# Designing a nanobody against an acyl carrier protein

The target is an acyl carrier protein from Streptomycetaceae.

Target sequence: MDTGTHASTGTDTGTRSAPRTSADPQSGTGPGEAGRAERRTRIRDVAAAVFSADPAAVEAATDFEHDLDADSLLAVEFVVELEKALGVPLEVEQIPRLMSGLDRAYDEIARTAGW

Starting nanobody, numbered sequentially along the chain: QVQLVESGGGLVQAGGSLRLSCAASGFTGPIYIMAWYRQAPGKEREWVAAIIIGLGIIKYADSVKGRFTISRDNAKNTVYLQMNSLKPEDTAVYYCYVLSSNRYWGQGTQVTVSA

Modelled complex:
Amino acid sequence: MDTGTHASTGTDTGTRSAPRTSADPQSGTGPGEAGRAERRTRIRDVAAAVFSADPAAVEAATDFEHDLDADSLLAVEFVVELEKALGVPLEVEQIPRLMSGLDRAYDEIARTAGW
Amino acid sequence: QVQLVESGGGLVQAGGSLRLSCAASGFTGPIYIMAWYRQAPGKEREWVAAIIIGLGIIKYADSVKGRFTISRDNAKNTVYLQMNSLKPEDTAVYYCYVLSSNRYWGQGTQVTVSA
Repeated sequence: MDTGTHASTGTDTGTRSAPRTSADPQSGTGPGEAGRAERRTRIRDVAAAVFSADPAAVEAATDFEHDLDADSLLAVEFVVELEKALGVPLEVEQIPRLMSGLDRAYDEIARTAGW
Repeated sequence: QVQLVESGGGLVQAGGSLRLSCAASGFTGPIYIMAWYRQAPGKEREWVAAIIIGLGIIKYADSVKGRFTISRDNAKNTVYLQMNSLKPEDTAVYYCYVLSSNRYWGQGTQVTVSA
């Protein structure tokens, strides 16, 4: 399925300030824009898979529980799958922020990981 | 090595009861969910009941609320499904499911409810 330029939602066209990661050295190249977009796309794809939702619906959602019919069981699965995909230890207490849309999910994970 | 050992399936008349057990062993990380799913012939696998460990939440599918009870033995990582007031539509293969670092499935146990 990942053939037809699935990065179709690789919405990385805009240039923005790099996210803050304590381990990101980037004095040599523009580090954060590509890294943020790639990580955000991974989060979206995990959400789409866990919640059985189109990536576009994940992009538009501001409350995954309401907008994608994701209950607490799926929310816990989302935490576990995010941890696996991103290598970031996450806790179930973070679920409210992780379920509040992609940008808030990104910010919560970035805060935990020190990105 | 991870093992899920299921027991308790069988043939029962409508209105009867069965108790399923699933002993989970060999896990090296935390267990997040212990659950039961079922799959009737020609249908997709569906969840039946789940314990979300850490949150203290127990959930049931609407079709089994009030008739089935999920419980666990914390000391043994064993999950149970007490099934009362069984109906022919409960006939299915019942699968134990554990979410930990990965998803683990039991081999399934047949439950057959005769009219």

All structures and outcomes here are model predictions, so experiments might show different effects on binding.

## CDR2 and the other binding loops

Is the G54A variant predicted to bind the target better than, worse than or the same as the starting design? Better. The binder's Gly54, in CDR2, has no lasting contact with the target, whereas alanine rests its methyl group against the target's Val76. The neighbouring binder residue Leu55 also gains contact with Val76, although binder Ala50 loses its hold on the target's Leu73. A small nonpolar addition probably suits this hydrophobic helix surface. G54A is carried forward into the running best.

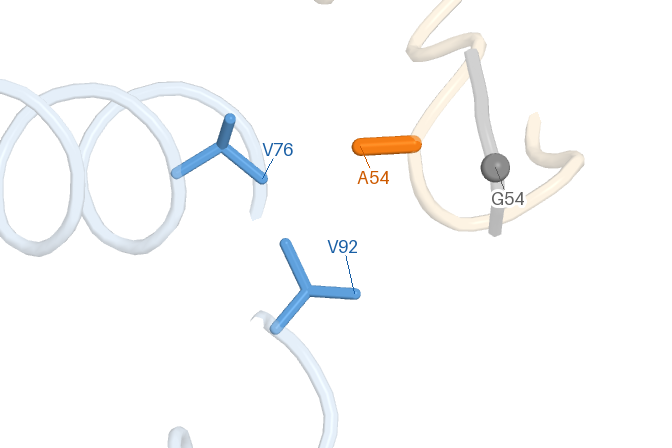
G54A is shown near the target's Val76 and Val92, with the old side chain gray, the new one orange and target residues blue. In every panel, a dashed line is a polar contact in that particular model; the discussion ignores those that don't recur across predictions.

Would you expect Y97N and R103I together to help this binder engage the target? No, they are predicted to hinder engagement severely. In the running best, the binder's Tyr97 hydrogen-bonds to the target's Glu77, and its Arg103 forms salt bridges with the target's Glu77 and Glu81. With both CDR3 residues replaced, the binder cannot be placed reliably. Losing the partners of these acidic side chains is a plausible cause, but this step cannot divide the blame. Neither mutation is kept.

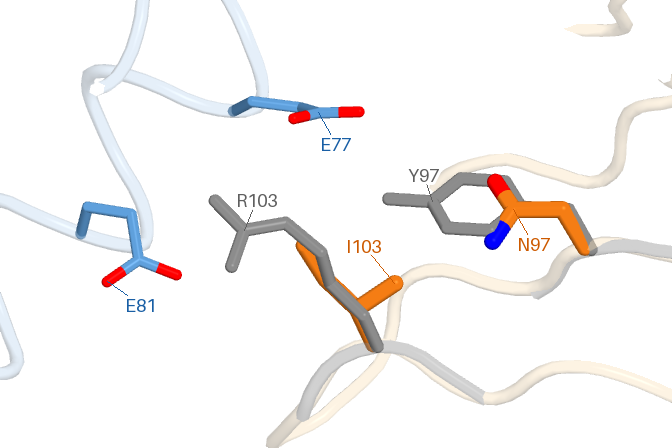
Y97N and R103I are laid onto the earlier design's pose, beside the target's Glu77 and Glu81.

Is the combination of I33P and Y97R harmful or helpful in the model? Very harmful, apparently. The binder's Ile33, in CDR1, lies against the target's Leu73 and Val76, while binder Tyr97 supplies its hydrogen bond. The variant has no dependable bound arrangement. Proline could distort the backbone, and arginine, despite its suitable charge, could fit poorly in place of a ring. Either or both may be responsible, and both are dropped.

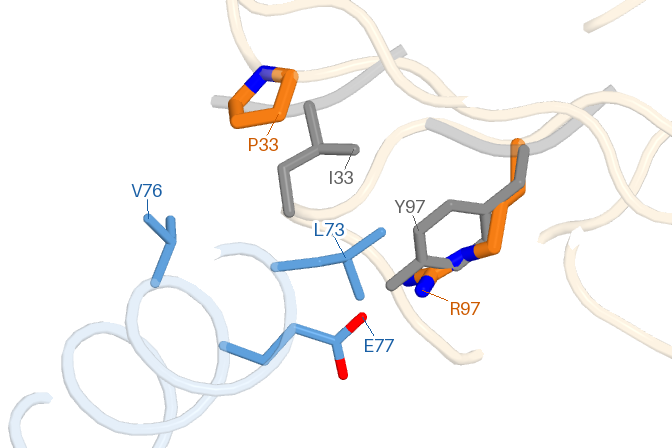
I33P and Y97R are laid onto the earlier design's pose, with the target's Leu73, Val76 and Glu77.

Does L55G bring about stronger predicted binding than that of the running best? No, predicted binding weakens greatly. The binder's Leu55 reaches from CDR2 to the target's Ser72, Val76 and Val92. Glycine has no side chain to cover that surface, and the model finds no convincing complex. The leucine seems to act as a hydrophobic anchor, and it stays.

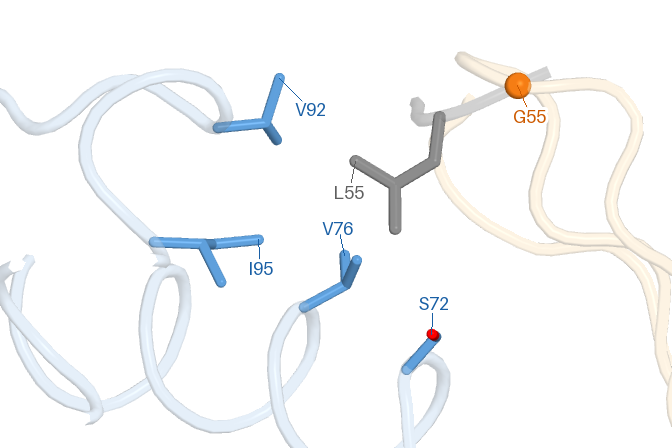
L55G is shown with the target's Ser72, Val76, Val92 and Ile95.

## CDR1 and the region around the target's Ser72

Is the variant with I33T and I57Q predicted to bind better than, worse than or the same as the running best? Better. The binder's Thr33 only grazes the target's Leu73 and Val76, which isoleucine contacted more fully. In CDR2, Ile57 made no consistent contact, but Gln57 hydrogen-bonds to the target's Ser72. Binder Ala54 also loses contact with the target's Val76. An amide is a natural partner for a serine hydroxyl, so the new bond may contribute, but neither mutation is tested alone. Both are carried forward.

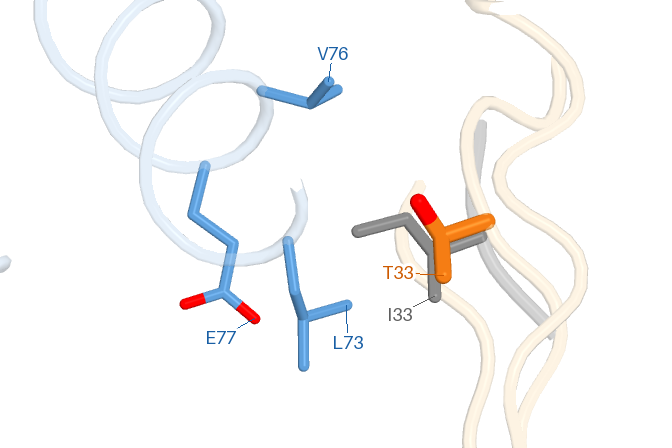
I33T is shown beside the target's Leu73, Val76 and Glu77.

Would you expect G56D to help this binder engage the target? No, predicted engagement seems essentially unaffected. Position 56 sits in the binder's CDR2, and neither glycine nor aspartate makes a sustained contact with the target. The added charge presumably has nothing to attract or disturb. The running best keeps Gly56.

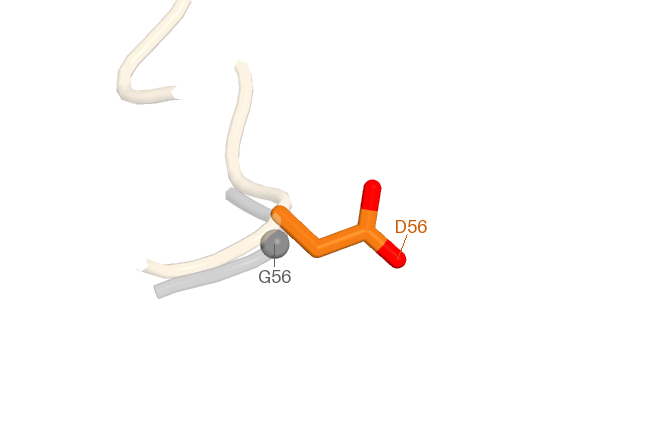
G56D is shown with no target residue close enough to be drawn.

Is Y32L harmful or helpful to predicted binding? Helpful, apparently. The binder's Tyr32, in CDR1, leans on the target's Val76 and Val80, while leucine retains only the Val76 contact. A smaller, wholly nonpolar side chain may sit more comfortably on this surface, but the contacts themselves do not explain the gain. Y32L joins the running best.

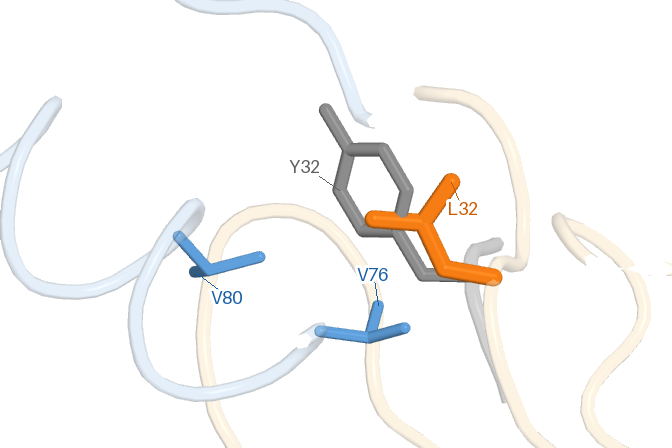
Y32L is shown with the target's Val76 and Val80.

Do Q57Y and S101D bring about stronger predicted binding than that of the running best? No, predicted binding falls sharply. Before the change, binder Gln57 hydrogen-bonds to the target's Ser72, and binder Ser101, in CDR3, just brushes the target's Val80 and Lys84. Afterwards no trustworthy placement emerges. Tyrosine may be too bulky for the first site, or aspartate may be unwelcome beside a valine despite the nearby lysine. The effects cannot be separated, and both mutations are discarded.

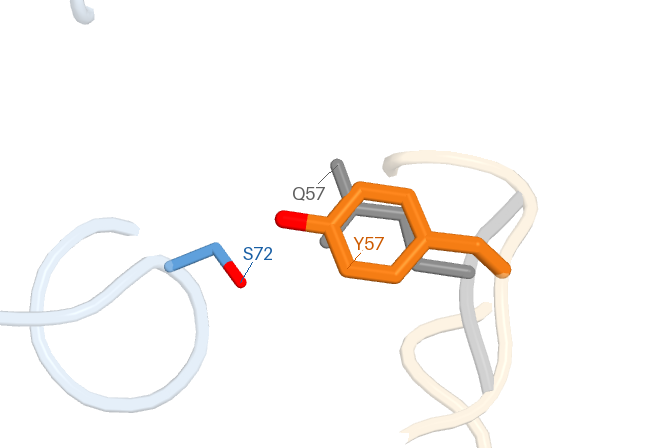
Q57Y is laid onto the earlier design's pose, next to the target's Ser72.

## The target's Asp71 and Glu77

Is the K59Q variant predicted to bind better than, worse than or the same as the running best? Worse. The binder's Lys59, in CDR2, forms a salt bridge with Asp71 in a target loop. Neutral glutamine gives up that pairing and only skims the target's Ser72 and Leu73. This suggests that the positive charge is useful here, and Lys59 is retained.

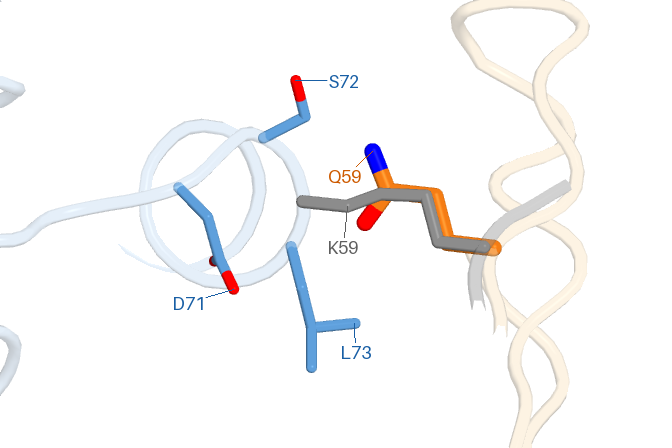
K59Q is shown with the target's Asp71, Ser72 and Leu73.

Would you expect Y97K to help this binder engage the target? No, it should hinder engagement greatly, according to the prediction. Lysine trades the binder tyrosine's hydrogen bond for a salt bridge with the same target residue, Glu77. Binder Thr33 even gains contact with the target's Leu73 and Val76, and binder Ala50 with Leu73. These contacts do not account for the loss. Perhaps the aromatic ring gives shape and support that a flexible chain cannot. Tyr97 stays.

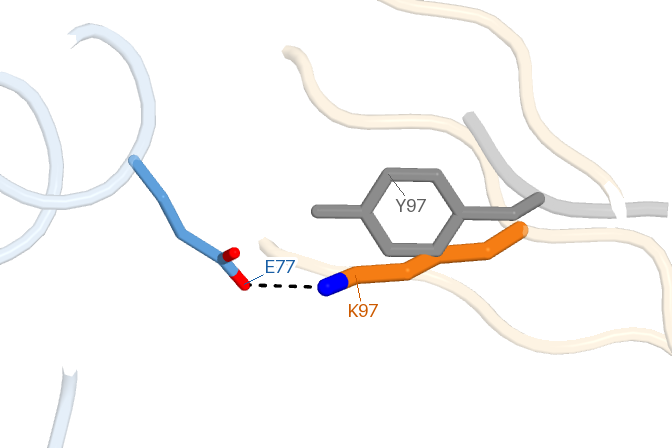
Y97K is shown beside the target's Glu77.

## The hydrophobic surface facing CDR2

Is A54W harmful or helpful in the model? Harmful, apparently. In the running best, the binder's Ala54 now contacts the target's Val92. Tryptophan spreads across the target's Val76, Val79, Glu91, Val92 and Ile95, yet the wider coverage does not pay. Since alanine outperforms both glycine and tryptophan, the site seems to suit a small nonpolar group, with a large ring perhaps straining the fit. Ala54 is kept.

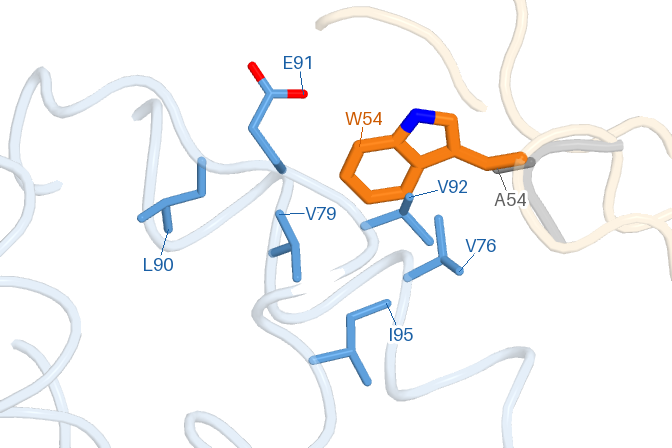
A54W is shown among the target's Val76, Val79, Leu90, Glu91, Val92 and Ile95.

Does I52L bring about stronger predicted binding than that of the running best? No, predicted binding weakens. At this CDR2 position of the binder, isoleucine and leucine both sit against the target's Ser72 and Leu73, so the contacts offer no explanation. Isoleucine branches closer to the backbone, which may give a better local shape. It remains in place.

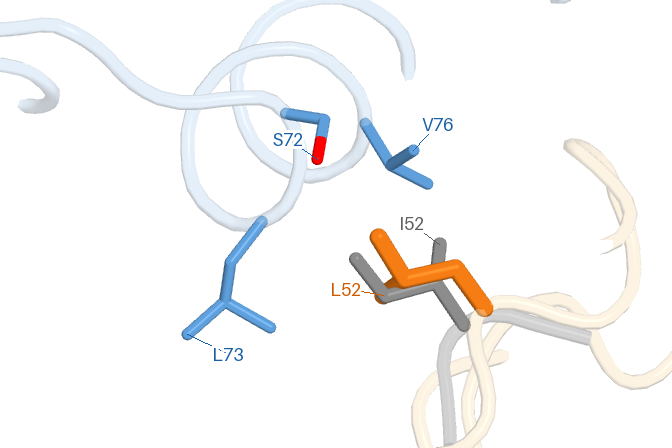
I52L is shown with the target's Ser72, Leu73 and Val76.

## The helix face from the target's Val76 to Glu81

Is the Y97G variant predicted to bind better than, worse than or the same as the running best? Much worse. Glycine removes the binder's hydrogen bond to the target's Glu77 and offers no stable contact in return. Binder Arg103 also loses its salt bridge with the target's Glu81, while binder Thr33 and Ala50 gain contact with the target's Leu73. Taken with the lysine result, this suggests that tyrosine matters for its ring as well as its hydroxyl. The mutation is dropped.

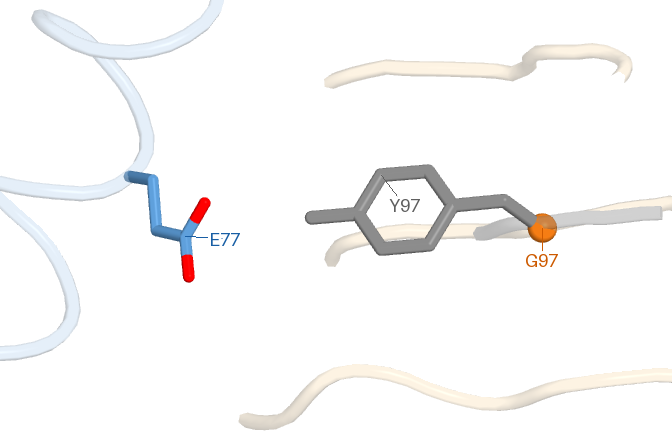
Y97G is shown beside the target's Glu77.

Would you expect L99N to help this binder engage the target? No, it is predicted to be a large hindrance. The binder's Leu99, in CDR3, lies across the target's Val76, Glu77 and Val80. Asparagine touches and hydrogen-bonds to Glu77 but leaves the valines, and the binder shifts position. Its framework residue Tyr37 now meets the target's Leu73, while framework Trp47 touches the target's Asp71 and hydrogen-bonds to its Ser72. Meanwhile, binder Leu32 and Leu55 lose the target's Val76, and binder Ile52 loses Ser72. Leucine's hydrophobic fit probably helps set the binder's orientation, and Leu99 is retained.

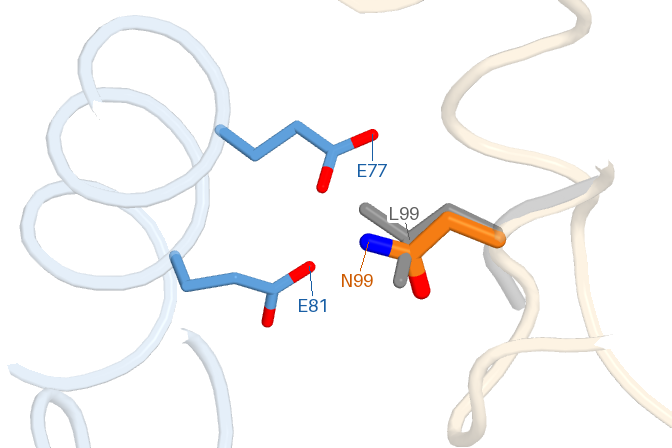
L99N is shown with the target's Glu77 and Glu81, with the old binder laid onto the new pose.

Is L55D harmful or helpful to predicted binding? Severely harmful, apparently. The binder's Leu55 covers the target's Val76 and Val92, and with aspartate there the model cannot settle on a credible complex. Burying a carboxylate against valines is generally costly. Together with the glycine result, this points to a need for nonpolar bulk, so the leucine stays.

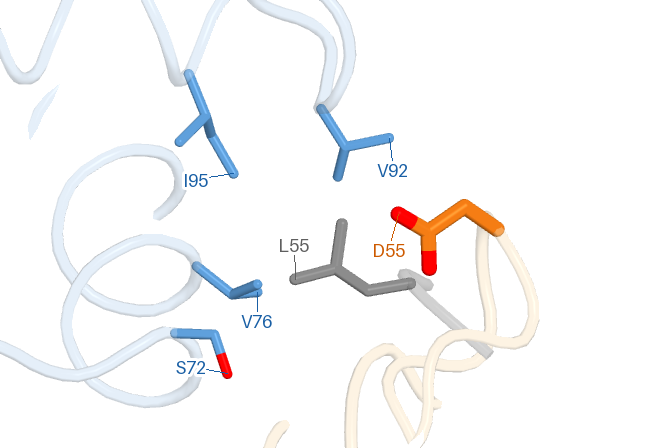
L55D is shown with the target's Ser72, Val76, Val92 and Ile95.

Does L99I bring about stronger predicted binding than that of the running best? No, predicted binding weakens. Isoleucine touches the same target residues as leucine: Val76, Glu77 and Val80. Binder Thr33, Leu55 and Arg103 also gain contacts, with the target's Leu73, Ile95 and Glu77 respectively, so lost contacts are not the explanation. The penalty is milder than with asparagine, suggesting that hydrophobicity matters here and that leucine's shape adds something further. Leu99 is kept.

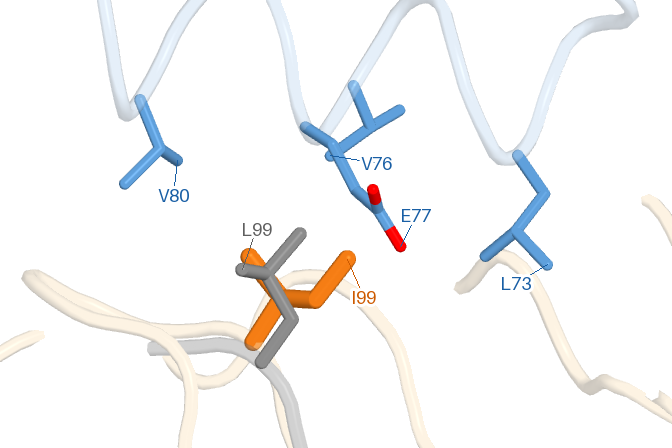
L99I is shown with the target's Leu73, Val76, Glu77 and Val80.

## The target's acidic side chains

Is the variant with K59R and Y97K predicted to bind better than, worse than or the same as the running best? Far worse. Binder Arg59 preserves the salt bridge to the target's Asp71 and also presses against it, while binder Lys97 again replaces the hydrogen bond to the target's Glu77 with a salt bridge. Y97K alone already causes a large predicted loss, so it could explain this result, leaving the value of Arg59 unknown. Neither mutation is adopted.

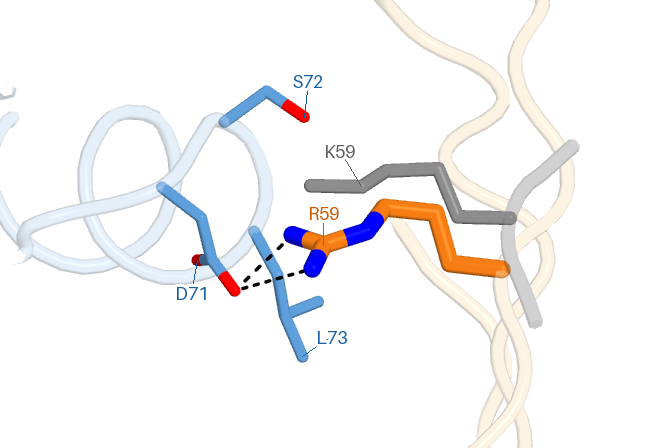
K59R is shown with the target's Asp71, Ser72 and Leu73.

Would you expect R103V to help this binder engage the target? No, the prediction is that it hinders engagement. The binder's Arg103 pairs with the target's Glu77 and Glu81, whereas valine merely rests against Glu77. A short, uncharged side chain probably cannot serve these glutamates, which also fits the earlier variant containing R103I. Arg103 stays.

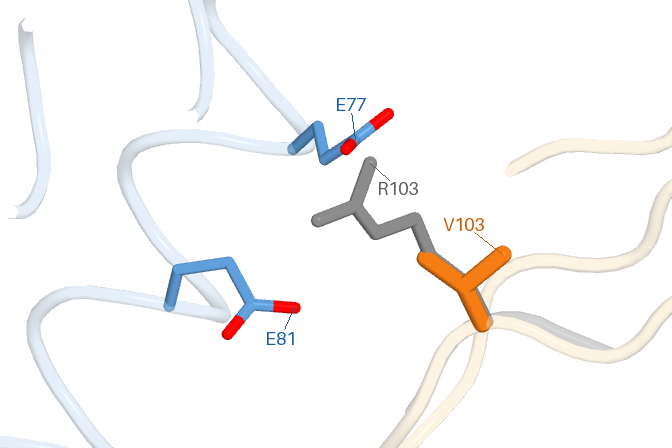
R103V is shown with the target's Glu77 and Glu81.

## The interface as a whole

The best design overall carries Y32L, I33T, G54A and I57Q. It is predicted to bind far better than the starting nanobody, although its modelled interface is only moderately certain.

Final sequence: QVQLVESGGGLVQAGGSLRLSCAASGFTGPILTMAWYRQAPGKEREWVAAIIIALGQIKYADSVKGRFTISRDNAKNTVYLQMNSLKPEDTAVYYCYVLSSNRYWGQGTQVTVSA

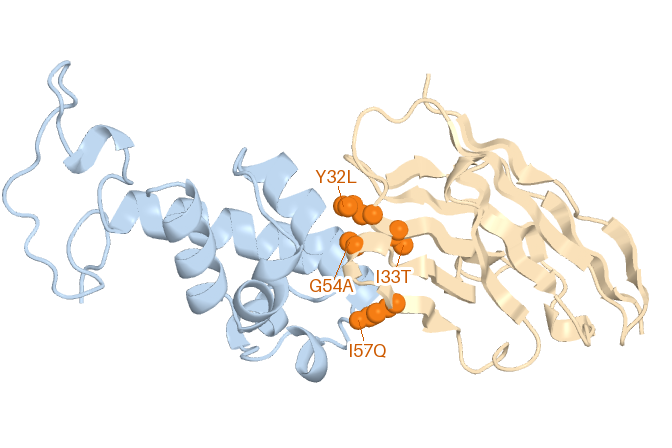
The whole final complex is shown with the target pale blue, the binder pale orange and the side chains that differ from the start as orange spheres.

The predictions favor a closely fitted hydrophobic centre. The binder's Leu55 covers the target's Val76 and Val92, and its Leu99 covers Val76 and Val80. Around them, the preferred binder residues are leucine at 32, isoleucine at 52 and a small alanine at 54. Binder Trp47 contacts the target's Leu73, though it is never varied.

Around that centre, the predictions favor specific polar partners: binder Lys59 for the target's Asp71, binder Tyr97 for its Glu77, and binder Arg103 for its Glu77 and Glu81. Hydrogen bonds from binder Gln57 to target Ser72 and from binder Asn102 to target Lys84 complete the interface, although their individual worth is untested.

The changes to avoid in the binder, by these predictions, are removing or charging the side chain at 55, making 99 polar, enlarging 54 to tryptophan, neutralizing 59 or 103, and replacing Tyr97, even with a residue that forms a salt bridge. Swapping leucine and isoleucine is also disfavored at 52 and 99, so the shape of a side chain appears to matter along with its chemistry.